# Mutating a minibinder against a GntR family protein

The target was a transcriptional regulator-like protein of the GntR family from Bacillales, possibly a single domain of it.

Target sequence: MTMDFSRDKPIYSQLVDRICGDILKGQILLGDRLPSVREYAVETGVNVNTVQRVYKELEAMNITETKRGQGTFITTNEERIEGLRDDMKNKLAESFLTSIEALGFSKEEMLVVLKNKA

Starting minibinder: SEERRRARLRKEIRRLEEAIARNERELEEVEARGGSRADRRRIRALEAVIDALDFALNDAQKEL

In silico complex, binder last:
């Protein structure tokens, strides 16, 4: 099945974010085996070489480990996953601050807006 | 006809997949070369091309 992707970011980075999000939401558990590159390419409708880049990036982030002959597994390092949680929150905060600065909004005024929406 | 349309789409999908593979191979080769200014420019160009091809492939698959 083909997935919908935002035009604002490369597809491979969106897949990285989705996998990381699934881990943080508990949809993928520590120590789980990920689908093979080919299986994931079929599932997402994304080119196998782009999926290879996704898996390479996850391993570079120390979120996954490839065990030769067995596949790619989510780390069992709980501290790394807590770090991932913080990393993703900071990434979103930095993107948000950049966006509001571009429109001339202060952080302080946007904190009020966020408090009222929650 | 619908059959001819799908045949054209499948052919285009194959061409896009091959183009992605070629550009990914070159990207890996350039990344291995150690990062001159020319290499960094080529990396950015290859990344932009691959990104565009990924979206074109996704679009074509949705029309199939």

Nothing here was measured; every structure and outcome is a computed prediction.

## Round 1: N58E

The starting design was the first template, meaning the best design so far. In its second helix, Asn58 hydrogen-bonded to the backbone of the target's Met3. Carrying N58E, the binder was predicted to underperform the template, and it could not be placed reliably on the target. Glutamate lacks the amide's hydrogen-bond donor, which may have mattered.

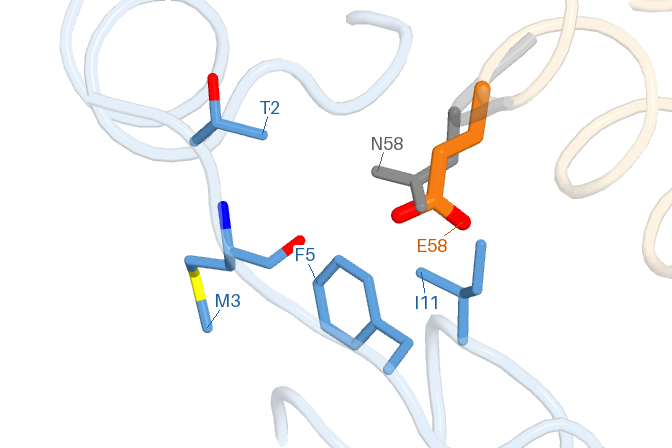
N58E near target Thr2, Met3, Phe5 and Ile11, with the old side chain gray, the new one orange and target residues blue. In every panel, a dashed line is a polar contact in that particular model; a bond that most other predictions lack is treated as absent in the text.

## Round 2: F55Y

F55Y added a hydroxyl to Phe55, a second-helix residue resting against the target's Ser6, Arg7 and Ile11. Its predicted effect was to weaken binding. No dependable bound arrangement emerged, so a poorly accommodated hydroxyl was only a possible explanation.

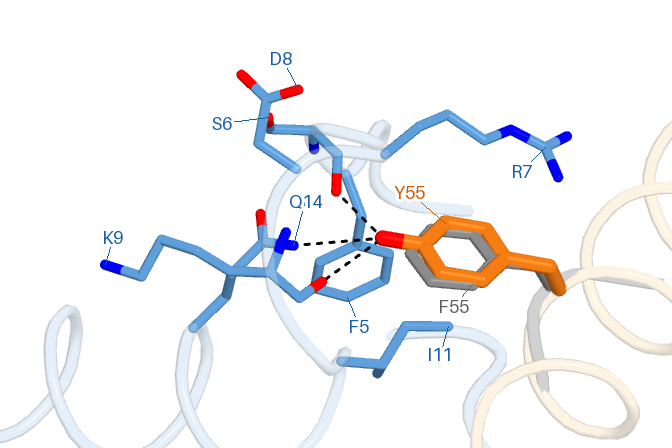
F55Y beside target residues including Ser6, Arg7 and Ile11.

## Round 3: D59A

Asp59, one turn farther along, formed a salt bridge with the target's Arg7. D59A ranked below the template in predicted binding, and the binder's position became uncertain. Alanine cannot pair with arginine, so the missing charge was a plausible cause.

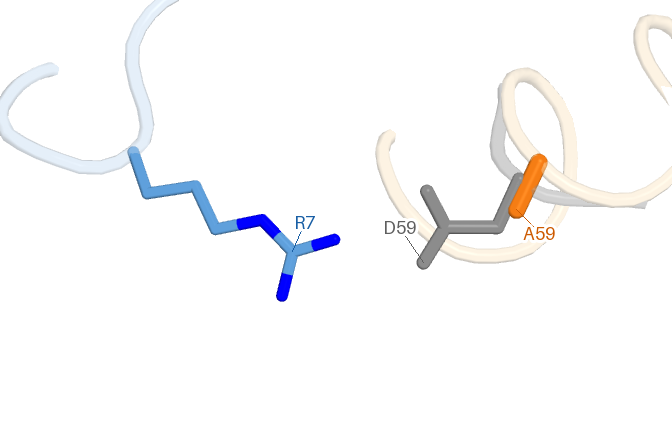
D59A with target Arg7.

## Round 4: D51E

D51E lengthened a second-helix acid that lay against the target's Pro10. The modelled variant looked like a worse binder than the template and had no well-defined placement. Since the charge was unchanged, the extra length or flexibility was probably responsible.

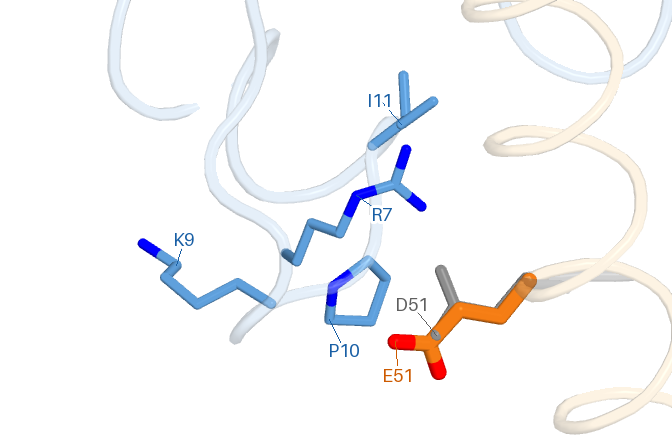
D51E near target Arg7, Lys9, Pro10 and Ile11.

## Round 5: E17D

In the binder's first helix, Glu17 only grazed the target's Asn47. For predicted binding, shortening it through E17D was beneficial. Asp17 hydrogen-bonded to Asn47 through both backbone and side chain, and the binder's Gln61 gained packing against target Gly45. The shorter acid probably met the asparagine amide at a better distance. This design became the template.

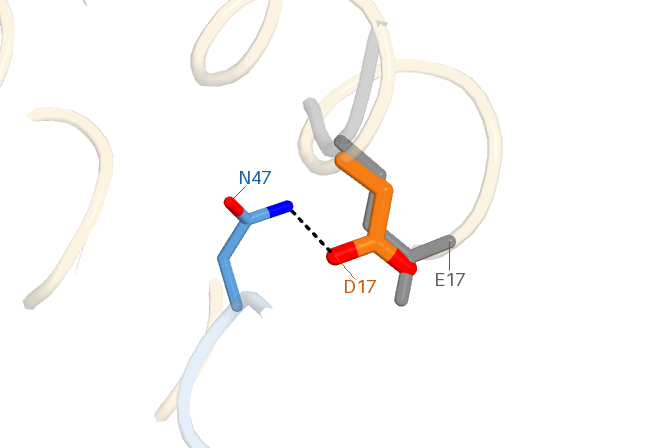
E17D with target Asn47.

## Round 6: E24V

Glu24, also in the first helix, touched the target's Asn49 and formed a salt bridge with its Arg53. E24V yielded a binder expected to grip more firmly than the template. Val24 nestled against both residues, and the binder's Phe55 gained contact with target Lys9. Compact nonpolar packing apparently outweighed the salt bridge, perhaps because pairing charges requires stripping water from them. The mutation was kept.

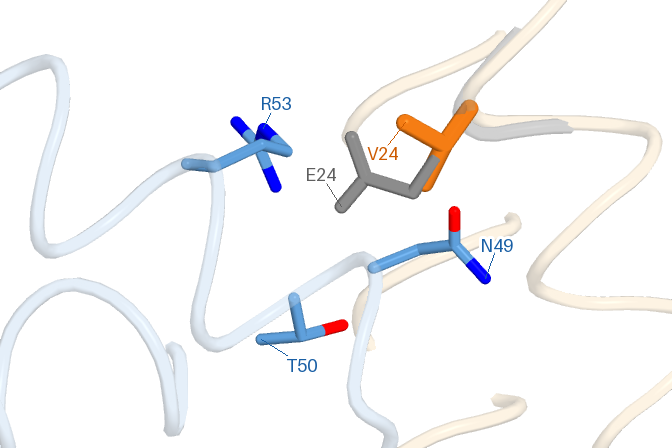
E24V near target Asn49, Thr50 and Arg53.

## Round 7: E28F

One turn along, the binder's Glu28 had no lasting contact with the target. With E28F, the design outperformed the template in predicted binding. Phe28 lay against the target's Gln52, Arg53 and Lys56, while binder Glu31 gained a salt bridge to Lys56. Long polar side chains have hydrocarbon stems, which likely gave the ring a surface to cover. E28F joined E17D and E24V in the template.

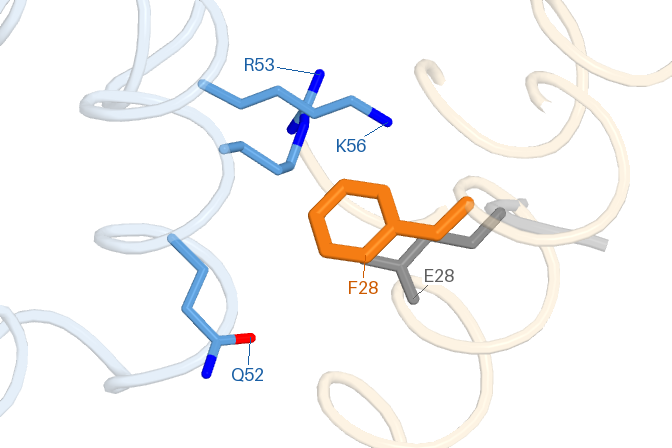
E28F beside target Gln52, Arg53 and Lys56.

## Round 8: D51T

In this template, Asp51 both touched the target's Pro10 and formed a salt bridge with its Arg53. What D51T did to predicted binding was weaken it. Thr51 kept the proline contact but lost the charge pair. Together with round 4, this suggested that both aspartate's charge and its short reach mattered.

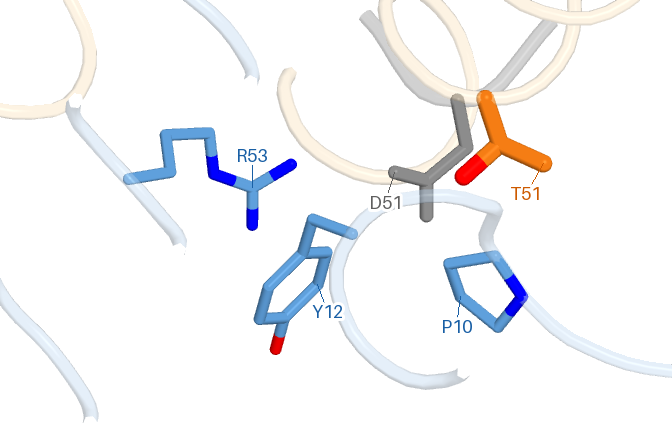
D51T near target Pro10, Tyr12 and Arg53.

## Round 9: L57T

L57T put a smaller, more polar residue in place of Leu57, which leaned on the target's Asn47 from the second helix. Its computed standing roughly matched the template's. Thr57 made no persistent target contact, suggesting that the leucine's packing had contributed little. The template retained leucine.

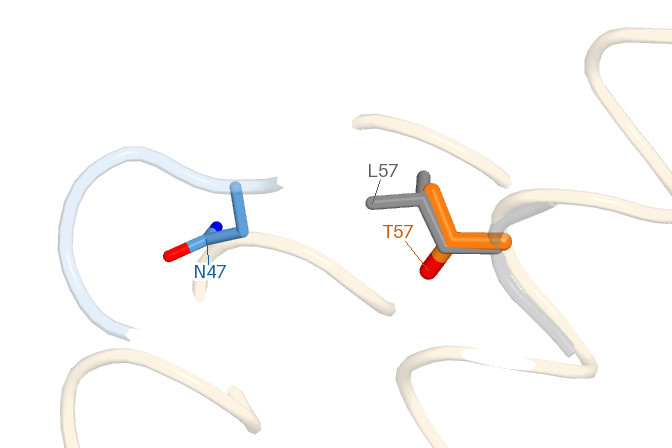
L57T with target Asn47.

## Round 10: D54E

Asp54 in the second helix sat against the target's Ile11 and Thr50 and hydrogen-bonded to the latter. The modelled D54E variant looked like a far worse binder than the template. Glu54 kept those contacts, although binder Phe28 lost touch with target Gln52. The longer side chain may have shifted the binder, but the contacts did not explain so large a drop.

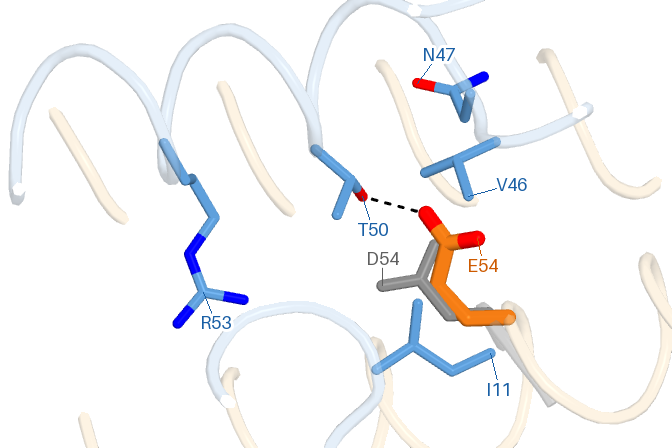
D54E among target residues including Ile11, Asn47 and Thr50.

## Round 11: E47Q

E47Q removed the charge from the binder's Glu47, a second-helix residue that formed a salt bridge with target Arg53. As far as predicted binding went, the mutation was about neutral. Gln47 merely brushed the arginine. The bridge may have been dispensable because binder Asp51 also paired with Arg53. The mutation was not carried forward.

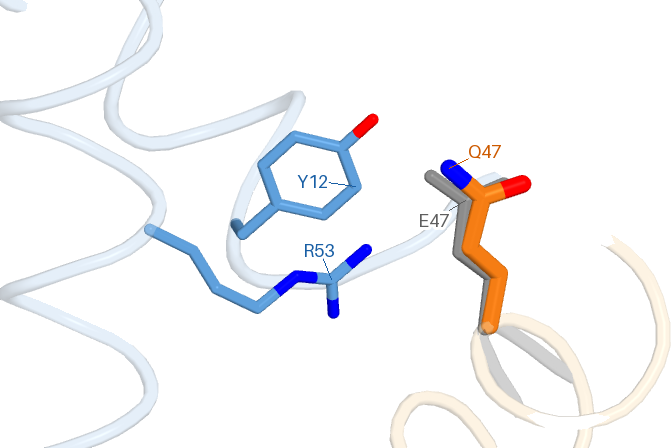
E47Q near target Tyr12 and Arg53.

## Round 12: F55W

F55W enlarged the binder's ring that now contacted target Ser6, Arg7, Lys9 and Ile11. It yielded a binder expected to hold about as firmly as the template. Trp55 exchanged the Lys9 contact for one with target Phe5. Meanwhile, binder Asn58 lost its hydrogen bond to target Met3, and binder Lys62 its salt bridge to target Asp4. Broader ring packing may have offset those losses. Phenylalanine stayed.

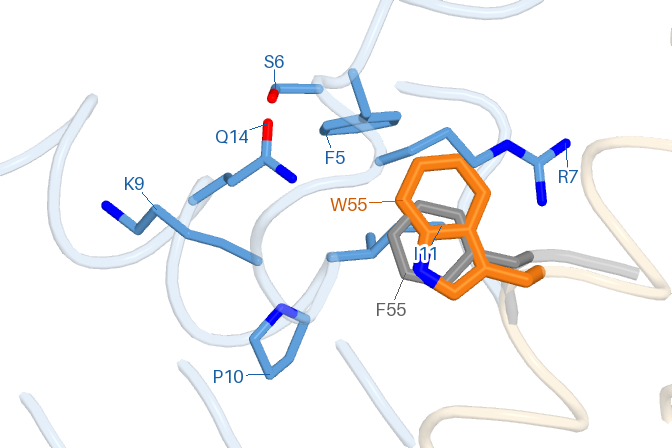
F55W among target residues including Phe5, Ser6, Arg7, Lys9 and Ile11.

## Round 13: F28Y

The binder's Phe28 covered target Gln52, Arg53 and Lys56. Carrying F28Y, the design was predicted to underperform the template. Tyr28 retained only the Lys56 contact, and the bridge from binder Glu47 to Arg53 disappeared. The hydroxyl's need for water or a polar partner may have drawn the ring out of place.

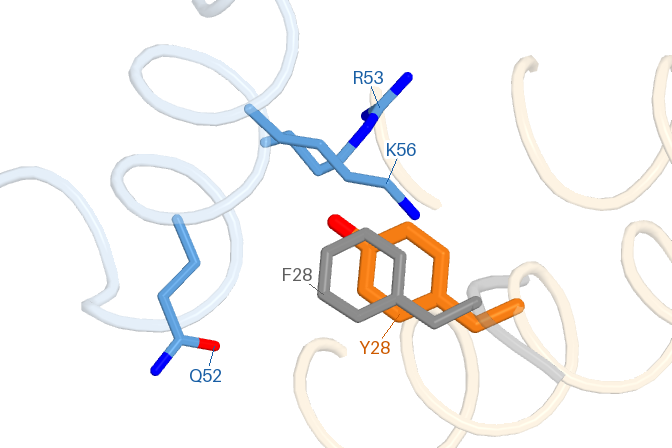
F28Y beside target Gln52, Arg53 and Lys56.

## Round 14: F55D

F55D put a small acid where the binder's ring met target Ser6, Arg7, Lys9 and Ile11. Its computed effect was to weaken binding greatly. Asp55 scarcely reached Arg7 and Ile11. Binder Asn58 gained contact with Ile11 but lost its bond to target Met3. Also gone were binder Asp17's backbone bond to target Asn47 and binder Lys62's bridge to target Asp4. Despite the positive charges nearby, this site seemed to need nonpolar bulk.

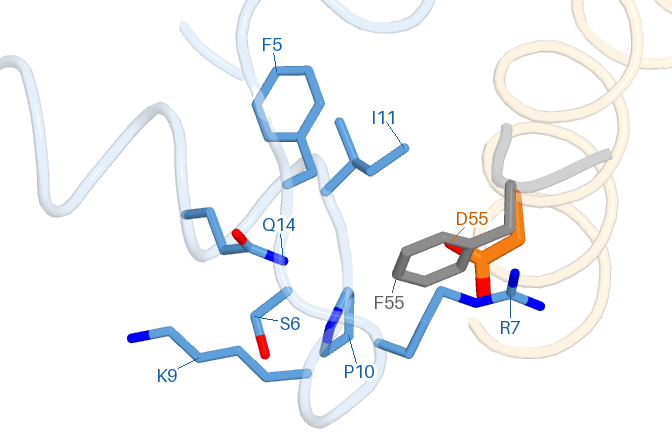
F55D near target residues including Ser6, Arg7, Lys9 and Ile11.

## Round 15: D17R

D17R reversed the charge of the binder's Asp17, the hydrogen-bonding partner of target Asn47. In predicted binding, it stood far below the template. Arg17 made only glancing contact, without the hydrogen bonds. As glutamate had also engaged Asn47 poorly, long side chains seemed ill suited here, whatever their charge.

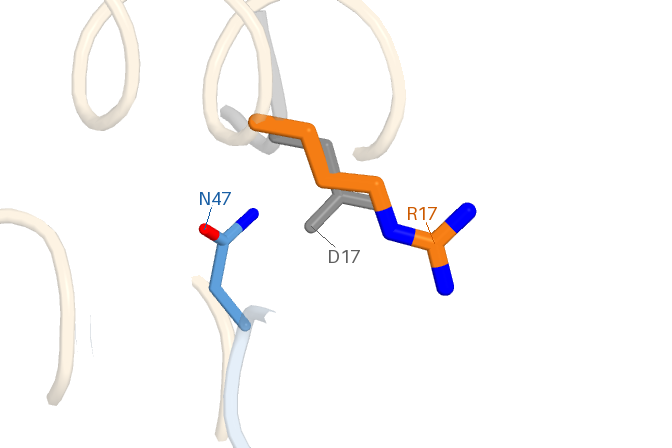
D17R with target Asn47.

## Round 16: F28L

F28L substituted a branched nonpolar side chain for the binder's ring on target Gln52, Arg53 and Lys56. The modelled variant looked like a much poorer binder than the template. Leu28 only skimmed Lys56, and binder Glu31 and Glu47 lost their bridges to Lys56 and Arg53, respectively. Hydrophobicity alone appeared insufficient; the flat ring may also have held those flexible target side chains in place.

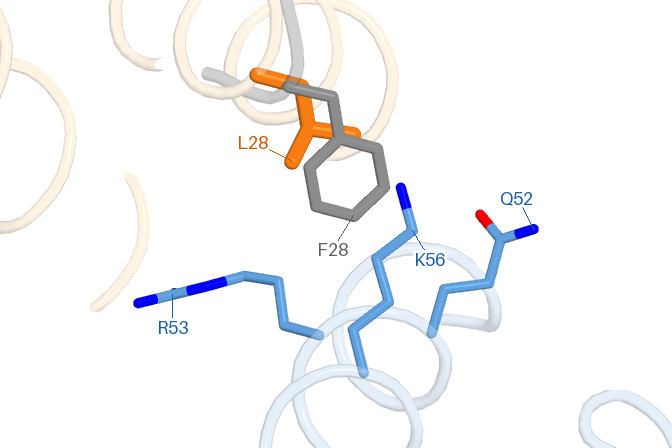
F28L beside target Gln52, Arg53 and Lys56.

## Round 17: L27E

Leu27 in the first helix rested against the target's Arg53. L27E yielded a binder predicted to grip far less firmly than the template. Glu27 did form a salt bridge with Arg53, but neighboring Phe28 lost contact with target Gln52. As at position 24, nonpolar packing seemed more valuable than another acid near this arginine.

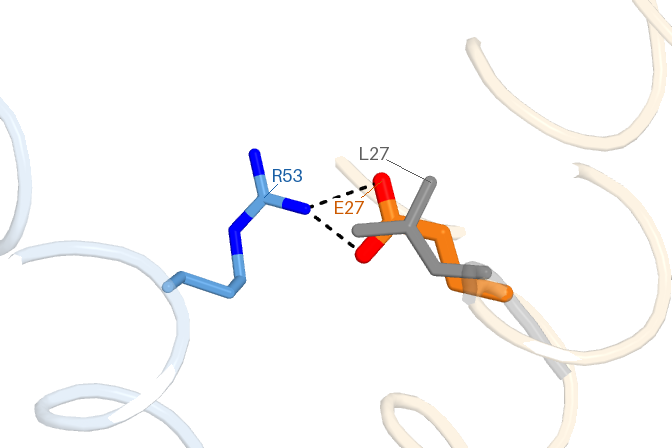
L27E with target Arg53.

## The final design: E17D, E24V and E28F

The best design was the template reached in round 7. With E17D, E24V and E28F, it was predicted to bind far better than the start, and its interface was modelled with confidence.

Final sequence: SEERRRARLRKEIRRLDEAIARNVRELFEVEARGGSRADRRRIRALEAVIDALDFALNDAQKEL

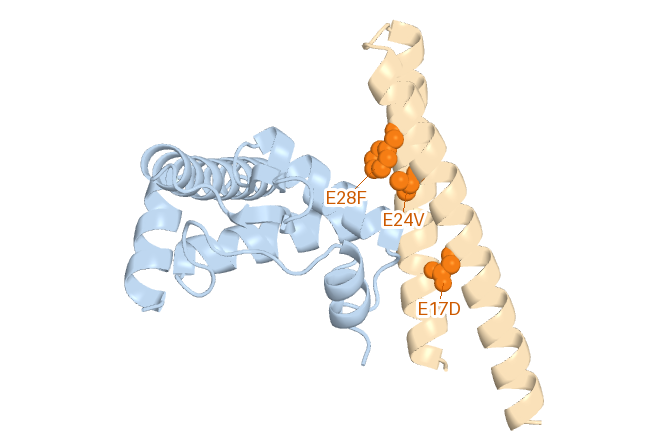
The final complex, with the target pale blue, the binder pale orange and the side chains changed by E17D, E24V and E28F as orange spheres.

## What this target wants from a binder

On the binder's first helix, the predictions favored a short hydrogen-bonding aspartate at 17 for target Asn47, nonpolar side chains at 24 and 27 against target Arg53, and phenylalanine at 28 across target Gln52, Arg53 and Lys56.

On the second helix, they favored aspartates at 51, 54 and 59, facing the target's Arg53, Thr50 and Arg7, respectively, and asparagine at 58 for the backbone of target Met3. Position 55 suited phenylalanine or tryptophan against target Ser6, Arg7 and Ile11. Binder positions 47 and 57 were more forgiving, accepting glutamine and threonine, respectively.

The predictions argued against lengthening the aspartates at 17, 51 or 54, removing the charge at 51 or 59, and replacing either phenylalanine with tyrosine or the nonaromatic residues tried. They also disfavored acids at 24, 27 and 55, where nonpolar packing served better despite a nearby target arginine.